# Design review: an antibody Fv against a Rhodobacterales DUF982 protein

The starting design is an antibody Fv modelled on a largely helical face of a DUF982 domain-containing protein from Rhodobacterales.

Starting design: VH: QVQLVQSGAEVKKPGASVKVSCKASGYTFTIANIHWVRQAPGQGLEWMGRIVLRLNKPKYAPRLQDRVTMTRDTSTSTVYMELSSLRSEDTAVYYCARELFGEGLDYWGQGTTVTVSS VL: DVVMTQSPLSLPVTLGQPASISCKSSQSLNDSEGSNYLHWFQQRPGQSPRRLIYKVSNRASGVPDRFSGSGSGTDFTLKISRVEAEDVGVYYCMQSVQTPYTFGQGTRLEIK

Target: MTSEPLSPTPLTLELADPKRLIFESFRIEGITPEECRSIFVDWALSLPEGVDAADAARLLLETHAPKAQAAGEAGHPMVKVLVEGATAARTTPRRKGGRAGRFAEME

Modelled complex:
């Protein structure tokens, strides 16, 4: 009858990578750091309202860590990009649609 | 209803080039990769290369990389494969096929017959 | 390049009987998490190939459950539990663990 408030919403892979952009990046042979950053920006823009980008990046790191390890963890450029996203200093945007704004400082 | 529709049959002379198109519909064009696979008469399948559409980033089979080019046009949802310096051995049916999520080649075009003869 | 070797290359089968096709790779198709990038395709006479099985054992949409795949590492098998007339064609395995993607030679299945 009455619905319960959903706060916080459980973070799932479907919410954290809705277009599977991060998943696909680990399958692209010879992907460059610049290409990974381009995908990362698109990924951040794809996140549903209410999904925190740093939390989503952390979940994706945990999900893909074995693949990153097998690929020579130090060498896969998306790992570094995700680490930077997961640890980026947060500003609390109070603007409409401001979900992706912190990624520009990741370097 | 994912569809890959290819351009029509081509007859070429040795030394010419051919450009085959593959128009995608029924899904968001850039979420997948497009591969090209050819089949000579009575023979098996040979992978020619693929293009990662989101990145406009091709990768070619080493045997063909000096002669093959793959491009995209996002405004028409179309991928092109161009094969230059044609030889009689390039006579084949050329297929485009979609790859999504590492799950193989889930949808295939109808094929384009390219005949190279003098 | 990863070499894919199918056997048999010719497979005459009596209707209603099982069929089994082997595919062996020259190197492991695992990623480090145990996922295997081995796929099976069917090409009926005069048609484009179609995907039957992806990642070893996942049946593609619309593929009858008489088709199954198994294996890991370097050894993979496609089975048809009860061959029907519509199963006539050539079957290919393909690896997608690394470029260039490579196919087996194909197995021609015929009704004897």
């Amino acid at each position: 009858m009455t619905s319960e408030p959903l706060s916080p919403t459980p973070l799932t892979l479907e919410l954290a990578d809705p277009k599977r952009l991060i998943f696909e990046s680990f399958r692209i042979e010879g992907i460059t750091p610049e290409e990974c950053r381009s995908i990362f920006v698109d990924w951040a823009l794809s996140l549903p309202e209410g999904v925190d980008a740093a939390d989503a990046a952390r979940l994706l790191l945990e999900t893909h860590a074995p693949k990153a390890q097998a690929a020579g963890e130090a060498g896969h450029p998306m790992v570094k990009v995700l680490v930077e996203g997961a640890t980026a200093a947060r500003t609390t945007p109070r603007r409409k649609g401001g979900r992706a704004g912190r990624f520009a400082e990741m370097e | 209803q994912v569809q890959l529709v290819q351009s029509g049959a081509e007859v070429k002379k040795p030394g010419a080039s051919v450009k085959v198109s593959c128009k995608a519909s029924g899904y968001t064009f850039t979420i997948a990769n497009i591969h090209w696979v050819r089949q000579a008469p009575g023979q098996g399948l040979e992978w020619m290369g693929r293009i990662v559409l989101r990145l406009n980033k091709p990768k070619y089979a080493p045997r063909l990389q000096d002669r093959v080019t793959m491009t995209r046009d996002t405004s028409t949802s179309t991928v092109y494969m161009e094969l230059s310096s044609l030889r009689s051995e390039d006579t084949a049916v050329y297929y485009c096929a979609r790859e999504l999520f590492g799950e193989g080649l889930d949808y295939w075009g109808q094929g384009t017959t390219v005949t190279v003869s003098s | 390049d990863v070499v894919m070797t199918q056997s048999p290359l010719s497979l005459p089968v009596t209707l209603g009987q099982p069929a089994s096709i082997s595919c062996k790779s020259s190197q492991s198709l695992n990623d480090s998490e145990g996922s295997n990038y081995l796929h099976w395709f069917q090409q009926r006479p005069g048609q484009s190939p179609r995907r039957l099985i992806y990642k070893v054992s996942n049946r593609a949409s619309g593929v009858p459950d008489r088709f199954s795949g198994s294996g890991s590492g370097t050894d993979f098998t496609l089975k048809i539990s009860r061959v029907e007339a519509e199963d006539v064609g050539v079957y290919y395995c393909m690896q997608s663990v690394q470029t260039p993607y490579t196919f087996g030679q194909g197995t021609r299945l015929e009704i004897k």

Binder residues carry H: for the heavy chain or L: for the light chain, and target residues have no prefix. Numbering is sequential along each chain.

CDR-H2 lays H:Val52, H:Leu55 and H:Lys57 against Ile28, and forms salt bridges from H:Arg54 to Asp42 and from H:Lys57 to Glu35. CDR-H3 meets Arg20, Glu24 and Arg27. CDR-L1 reaches Arg27 and the region around Lys67, while CDR-L3 hydrogen-bonds to Arg27 and Glu29. All structures and binding effects here are computed estimates that only experiments could confirm.

## 1. Tyrosine in place of H:Leu55

This CDR-H2 leucine rests against Ile28, Ile31, Glu35 and Ile39. With tyrosine, the mutant is far inferior to its parent, the best design so far, by the score. No reliable pose emerges, so the reason is an inference: the isoleucine-rich patch may have no room for a large ring with a polar tip.

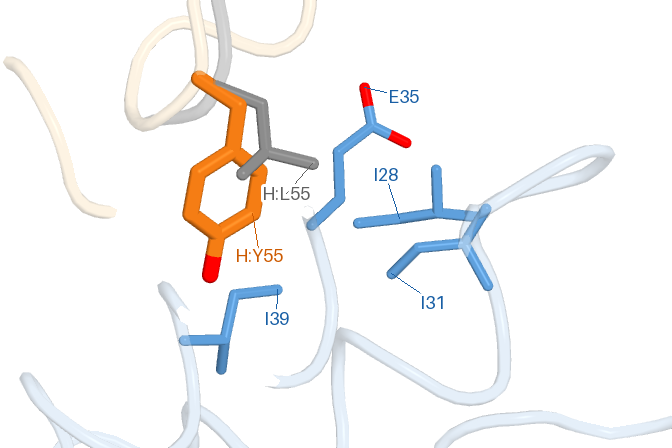
Tyrosine (new, orange) in place of H:Leu55 (old, gray), overlaid on the parent's pose, with target Ile28, Ile31, Glu35 and Ile39 in blue. Throughout, dashed lines are the polar contacts of just the one model drawn; a bond that most other predictions lack is treated as absent in the text.

## 2. Glycine in place of H:Arg54

The neighbouring arginine lies against Leu21 and pairs with Asp42. The modelled interface deteriorates sharply with glycine, and the Fv cannot be placed with confidence. Removing the side chain presumably forfeits both contacts and may loosen the loop.

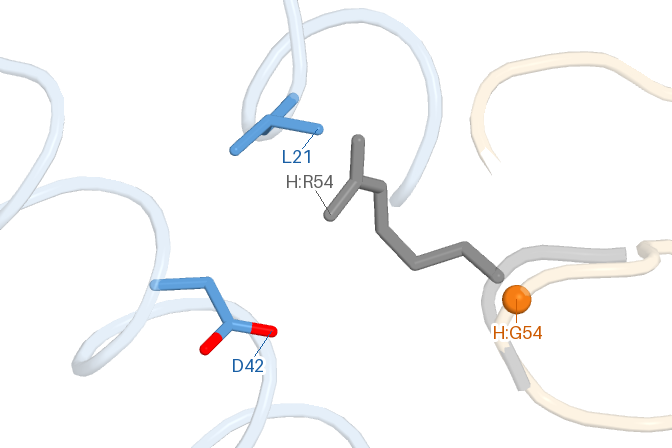
Glycine in place of H:Arg54, with target Leu21 and Asp42.

## 3. Aspartate in place of H:Ile31

This CDR-H1 isoleucine has no steady target contact. Aspartate is far superior by the score, and the mutant becomes the parent. The new side chain lies against Lys19 and forms a salt bridge with it, the likely source of the gain. The backbone hydrogen bond of H:Phe101 also shifts from Glu24 to Arg20, and L:Thr99 loses its backbone bond to Glu29.

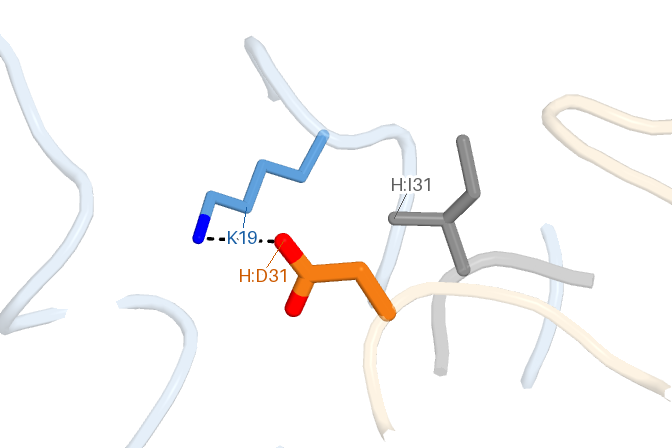
Aspartate in place of H:Ile31, with target Lys19.

## 4. Tryptophan in place of H:Asp31

Tryptophan replaces the aspartate that now pairs with Lys19, and the modelled interface deteriorates greatly. The ring still touches Lys19, but the salt bridge is gone, as is the bond from H:Phe101 to Arg20. Packing alone seems a poor substitute for complementary charge.

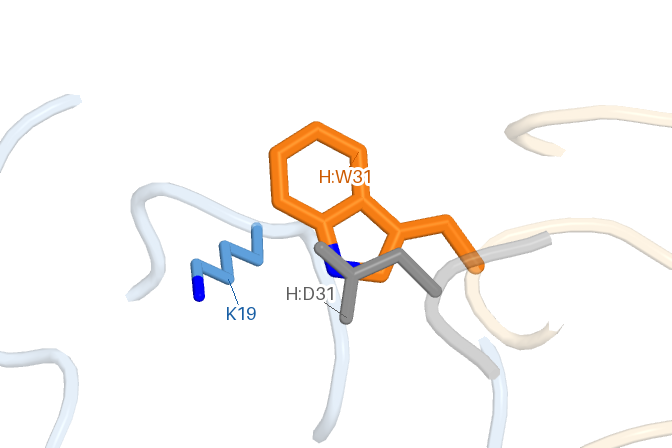
Tryptophan in place of H:Asp31, with target Lys19.

## 5. Alanine in place of L:Ser32

In the parent, this CDR-L1 serine sits against Lys67. Alanine leaves the score about level and is not kept. It makes the same contact, suggesting that the hydroxyl is dispensable, although L:Glu33 parts from Lys67 and L:Tyr37 from Arg27.

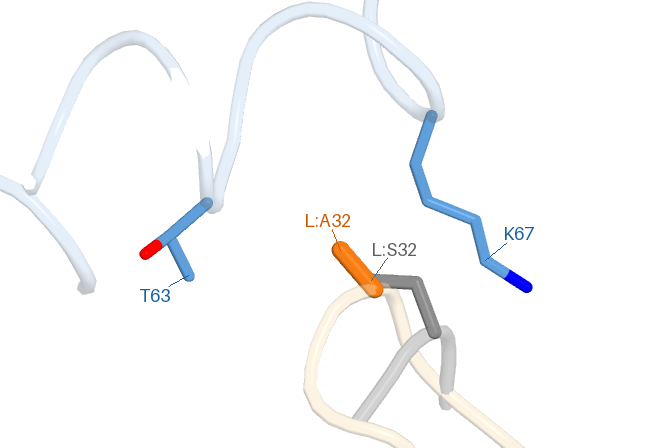
Alanine in place of L:Ser32, with target Thr63 and Lys67.

## 6. Threonine in place of H:Asp31

Here the acidic partner of Lys19 gives way to a small, neutral, polar residue. The mutant is inferior by the score. Threonine holds no steady target contact, probably because a hydroxyl attracts the lysine less than a carboxylate does.

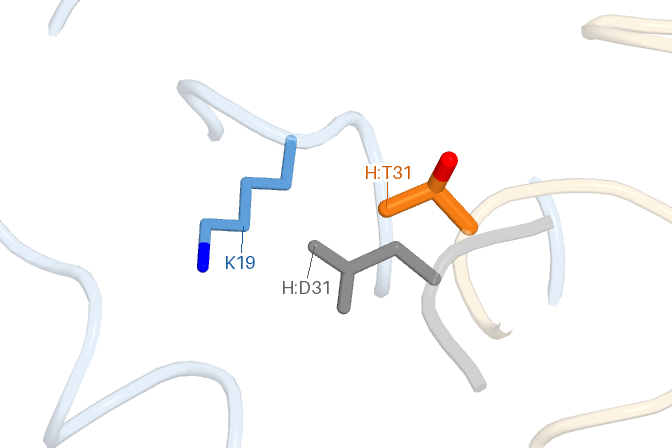
Threonine in place of H:Asp31, with target Lys19.

## 7. Asparagine in place of H:Lys57

The lysine touches Ile28, pairs with Glu35 and hydrogen-bonds to the Gly30 backbone. With asparagine the score hardly moves, and the parent stands. Asparagine makes only a hydrogen bond to Glu35, but a new salt bridge from L:Asp31 to Lys67 may offset the losses.

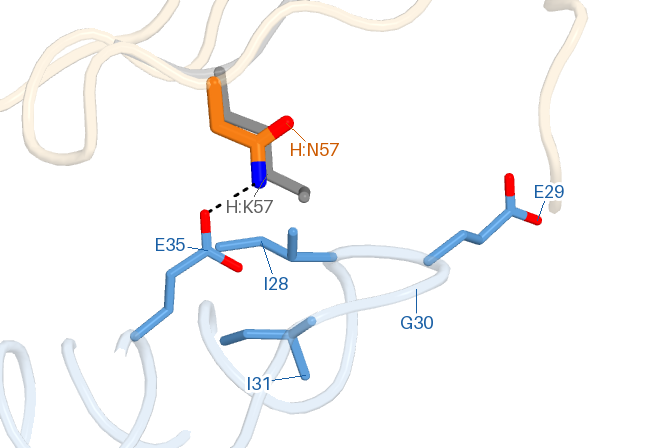
Asparagine in place of H:Lys57, with target Ile28, Gly30 and Glu35.

## 8. Glutamate in place of H:Gly102

This CDR-H3 glycine makes no lasting contact with the target. Glutamate is about equal by the score and is not adopted. It pairs with Arg20 and lies against Phe23 and Arg27. However, H:Phe101 loses its bond to Arg20 and L:Tyr37 its contact with Arg27, so the substitution appears to trade old contacts for new.

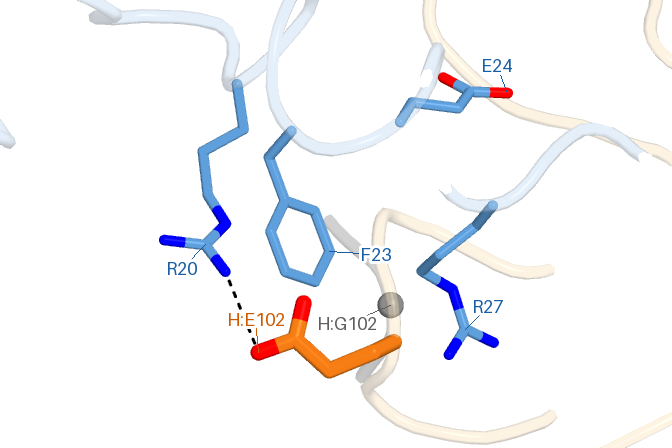
Glutamate in place of H:Gly102, with target Arg20, Phe23, Glu24 and Arg27.

## 9. Leucine in place of L:Ser32

A larger, hydrophobic residue replaces the serine beside Lys67. The modelled interface neither improves nor deteriorates appreciably, so serine stays. Leucine also touches Lys67, and together with the alanine result this suggests a tolerant position.

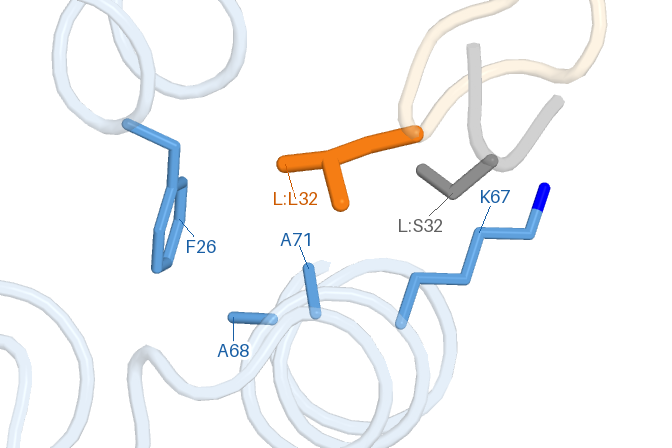
Leucine in place of L:Ser32, with target Phe26, Lys67, Ala68 and Ala71.

## 10. Aspartate in place of H:Glu103

This CDR-H3 glutamate only grazes Arg20. Shortening it makes little difference to the score, and the parent is retained. Aspartate has no steady contact, while L:Glu33 moves from Lys67 to Leu13 and His64. The glutamate probably contributes little.

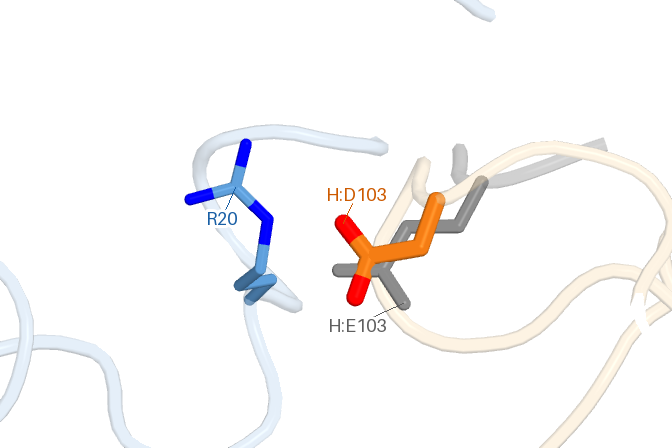
Aspartate in place of H:Glu103, with target Arg20.

## 11. Asparagine in place of H:Leu55

In the current parent, the leucine covers Ile31, Glu35 and Ile39. Asparagine, similar in size but polar, is far inferior by the score and yields no dependable pose. Read alongside tyrosine, this suggests that the patch needs both hydrophobic character and a suitable shape.

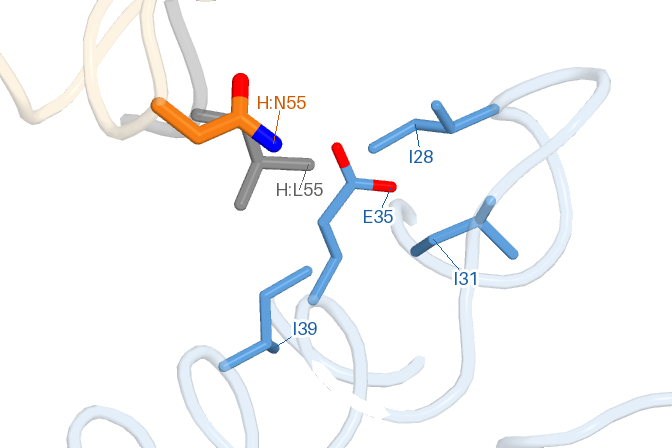
Asparagine in place of H:Leu55, overlaid on the parent's pose, with target Ile28, Ile31, Glu35 and Ile39.

## 12. Lysine in place of H:Asp31

This substitution reverses the charge of the residue paired with Lys19. The modelled interface deteriorates severely. The new lysine finds no steady partner, and H:Phe101 loses its bond to Arg20. Repulsion from Lys19 plausibly compounds the loss of the salt bridge.

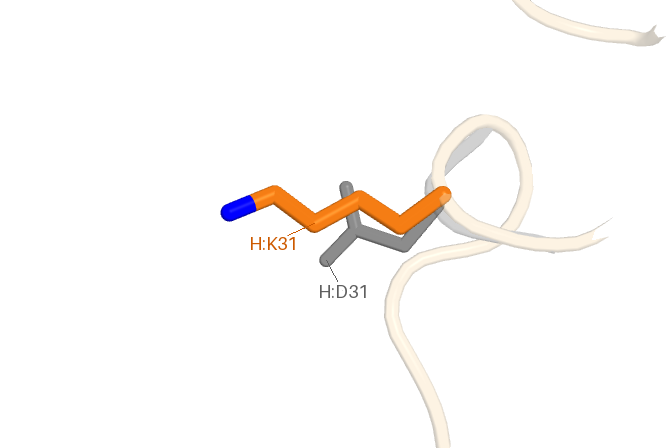
Lysine in place of H:Asp31, with the parent overlaid on the mutant's pose.

## 13. Arginine in place of H:Lys57

Arginine preserves the charge of the lysine that meets Ile28, Gly30 and Glu35. The two are comparable by the score, and lysine stays. Arginine keeps the Ile28 contact and the Glu35 salt bridge, and bonds to the backbone of Glu29 instead of Gly30, apparently doing much the same job.

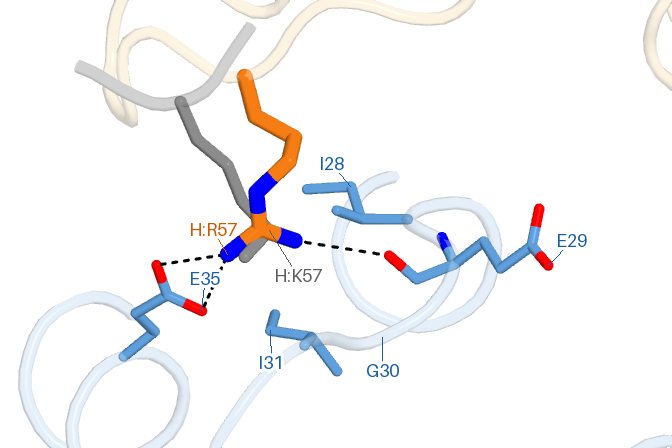
Arginine in place of H:Lys57, with target Ile28, Glu29, Gly30 and Glu35.

## 14. Proline in place of H:Phe101

This CDR-H3 phenylalanine leans on Lys19 and Arg20, with a backbone hydrogen bond to the latter. The modelled interface improves with proline, which is carried forward. Proline keeps that bond and settles against Phe23 and Glu24. Its compact ring may fit the helix better and stiffen the loop. Light-chain shifts may also matter: L:Asp31 pairs with Arg27 and L:Ser32 bonds to His64, while L:Tyr37 and L:Ser96 release Arg27.

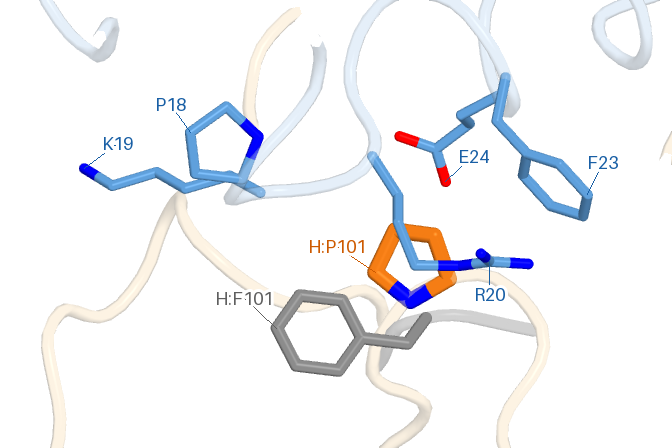
Proline in place of H:Phe101, with target Lys19, Arg20, Phe23 and Glu24.

## 15. Tyrosine in place of L:Asp31

This CDR-L1 aspartate now forms a salt bridge with Arg27. Tyrosine brings no clear change in the score and is not kept. Its ring contacts Phe23, Arg27 and Lys67, and L:Ser96 and L:Val97 gain backbone hydrogen bonds to Arg27. These additions seem to balance the lost charge pair.

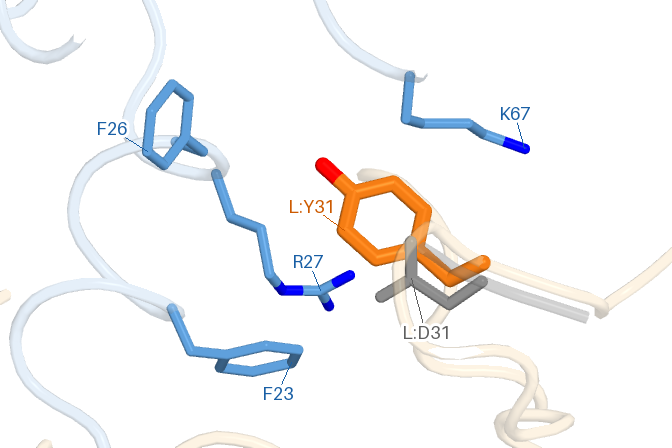
Tyrosine in place of L:Asp31, with target Phe23, Phe26, Arg27 and Lys67.

## 16. Leucine in place of L:Tyr37

In the parent, this CDR-L1 tyrosine hydrogen-bonds to Arg20 and rests on Phe23. The leucine mutant is superior by the score and becomes the parent. Leucine merely brushes Phe23 and Arg27, so its own contacts do not explain the gain. Less bulk may let its neighbours settle: H:Pro101 now lies against Arg20, L:Ser96 regains its bond to Arg27, and L:Asp31 exchanges its salt bridge for contact with Phe23.

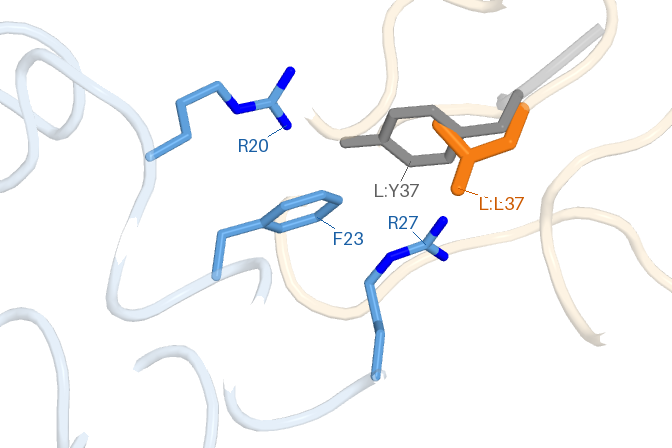
Leucine in place of L:Tyr37, with target Arg20, Phe23 and Arg27.

## 17. Isoleucine in place of H:Val52

This CDR-H2 valine abuts Ile28. Isoleucine is on a par by the score, so valine remains. The Ile28 contact persists and L:Thr99 gains a hydrogen bond to Glu29, but the extra carbon appears to add little.

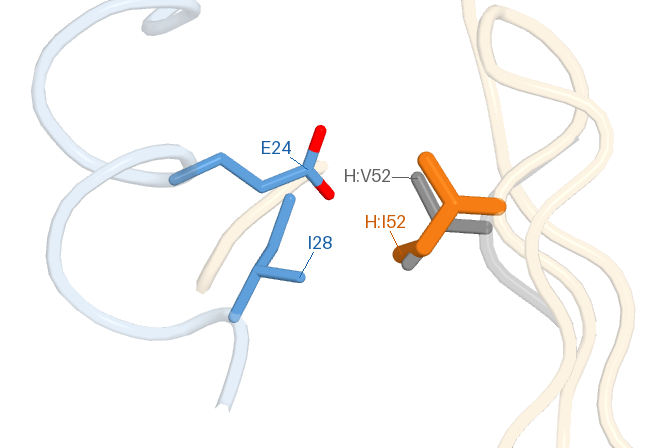
Isoleucine in place of H:Val52, with target Glu24 and Ile28.

## The resulting design and the target's preferences

The best design carries H:Asp31, H:Pro101 and L:Leu37. It is far superior to the start by the score, and its interface is confidently predicted.

Final design: VH: QVQLVQSGAEVKKPGASVKVSCKASGYTFTDANIHWVRQAPGQGLEWMGRIVLRLNKPKYAPRLQDRVTMTRDTSTSTVYMELSSLRSEDTAVYYCARELPGEGLDYWGQGTTVTVSS VL: DVVMTQSPLSLPVTLGQPASISCKSSQSLNDSEGSNLLHWFQQRPGQSPRRLIYKVSNRASGVPDRFSGSGSGTDFTLKISRVEAEDVGVYYCMQSVQTPYTFGQGTRLEIK

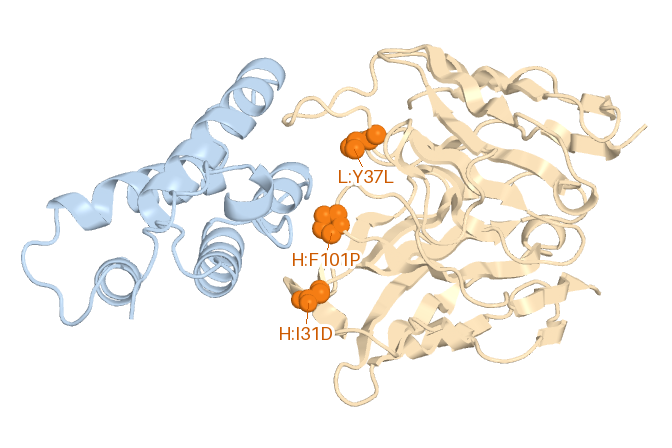
The final complex, with the target pale blue, the binder pale orange and the side chains that differ from the start as orange spheres.

The predictions favor an interface carried by three heavy-chain positions: an aliphatic side chain at H:55 on target Ile31 and Ile39, arginine at H:54 reaching Asp42, and an acid at H:31 facing Lys19. Around Arg20, Phe23 and Arg27, they prefer proline at H:101 and leucine at L:37 to the larger aromatics.

There is latitude at H:52, H:57, H:102, H:103, L:31 and L:32, where the substitutions tried make little difference even when they add contacts. The changes to avoid, by these predictions, are a bulky aromatic or polar residue at H:55, loss of the side chain at H:54, and a neutral or positive residue at H:31.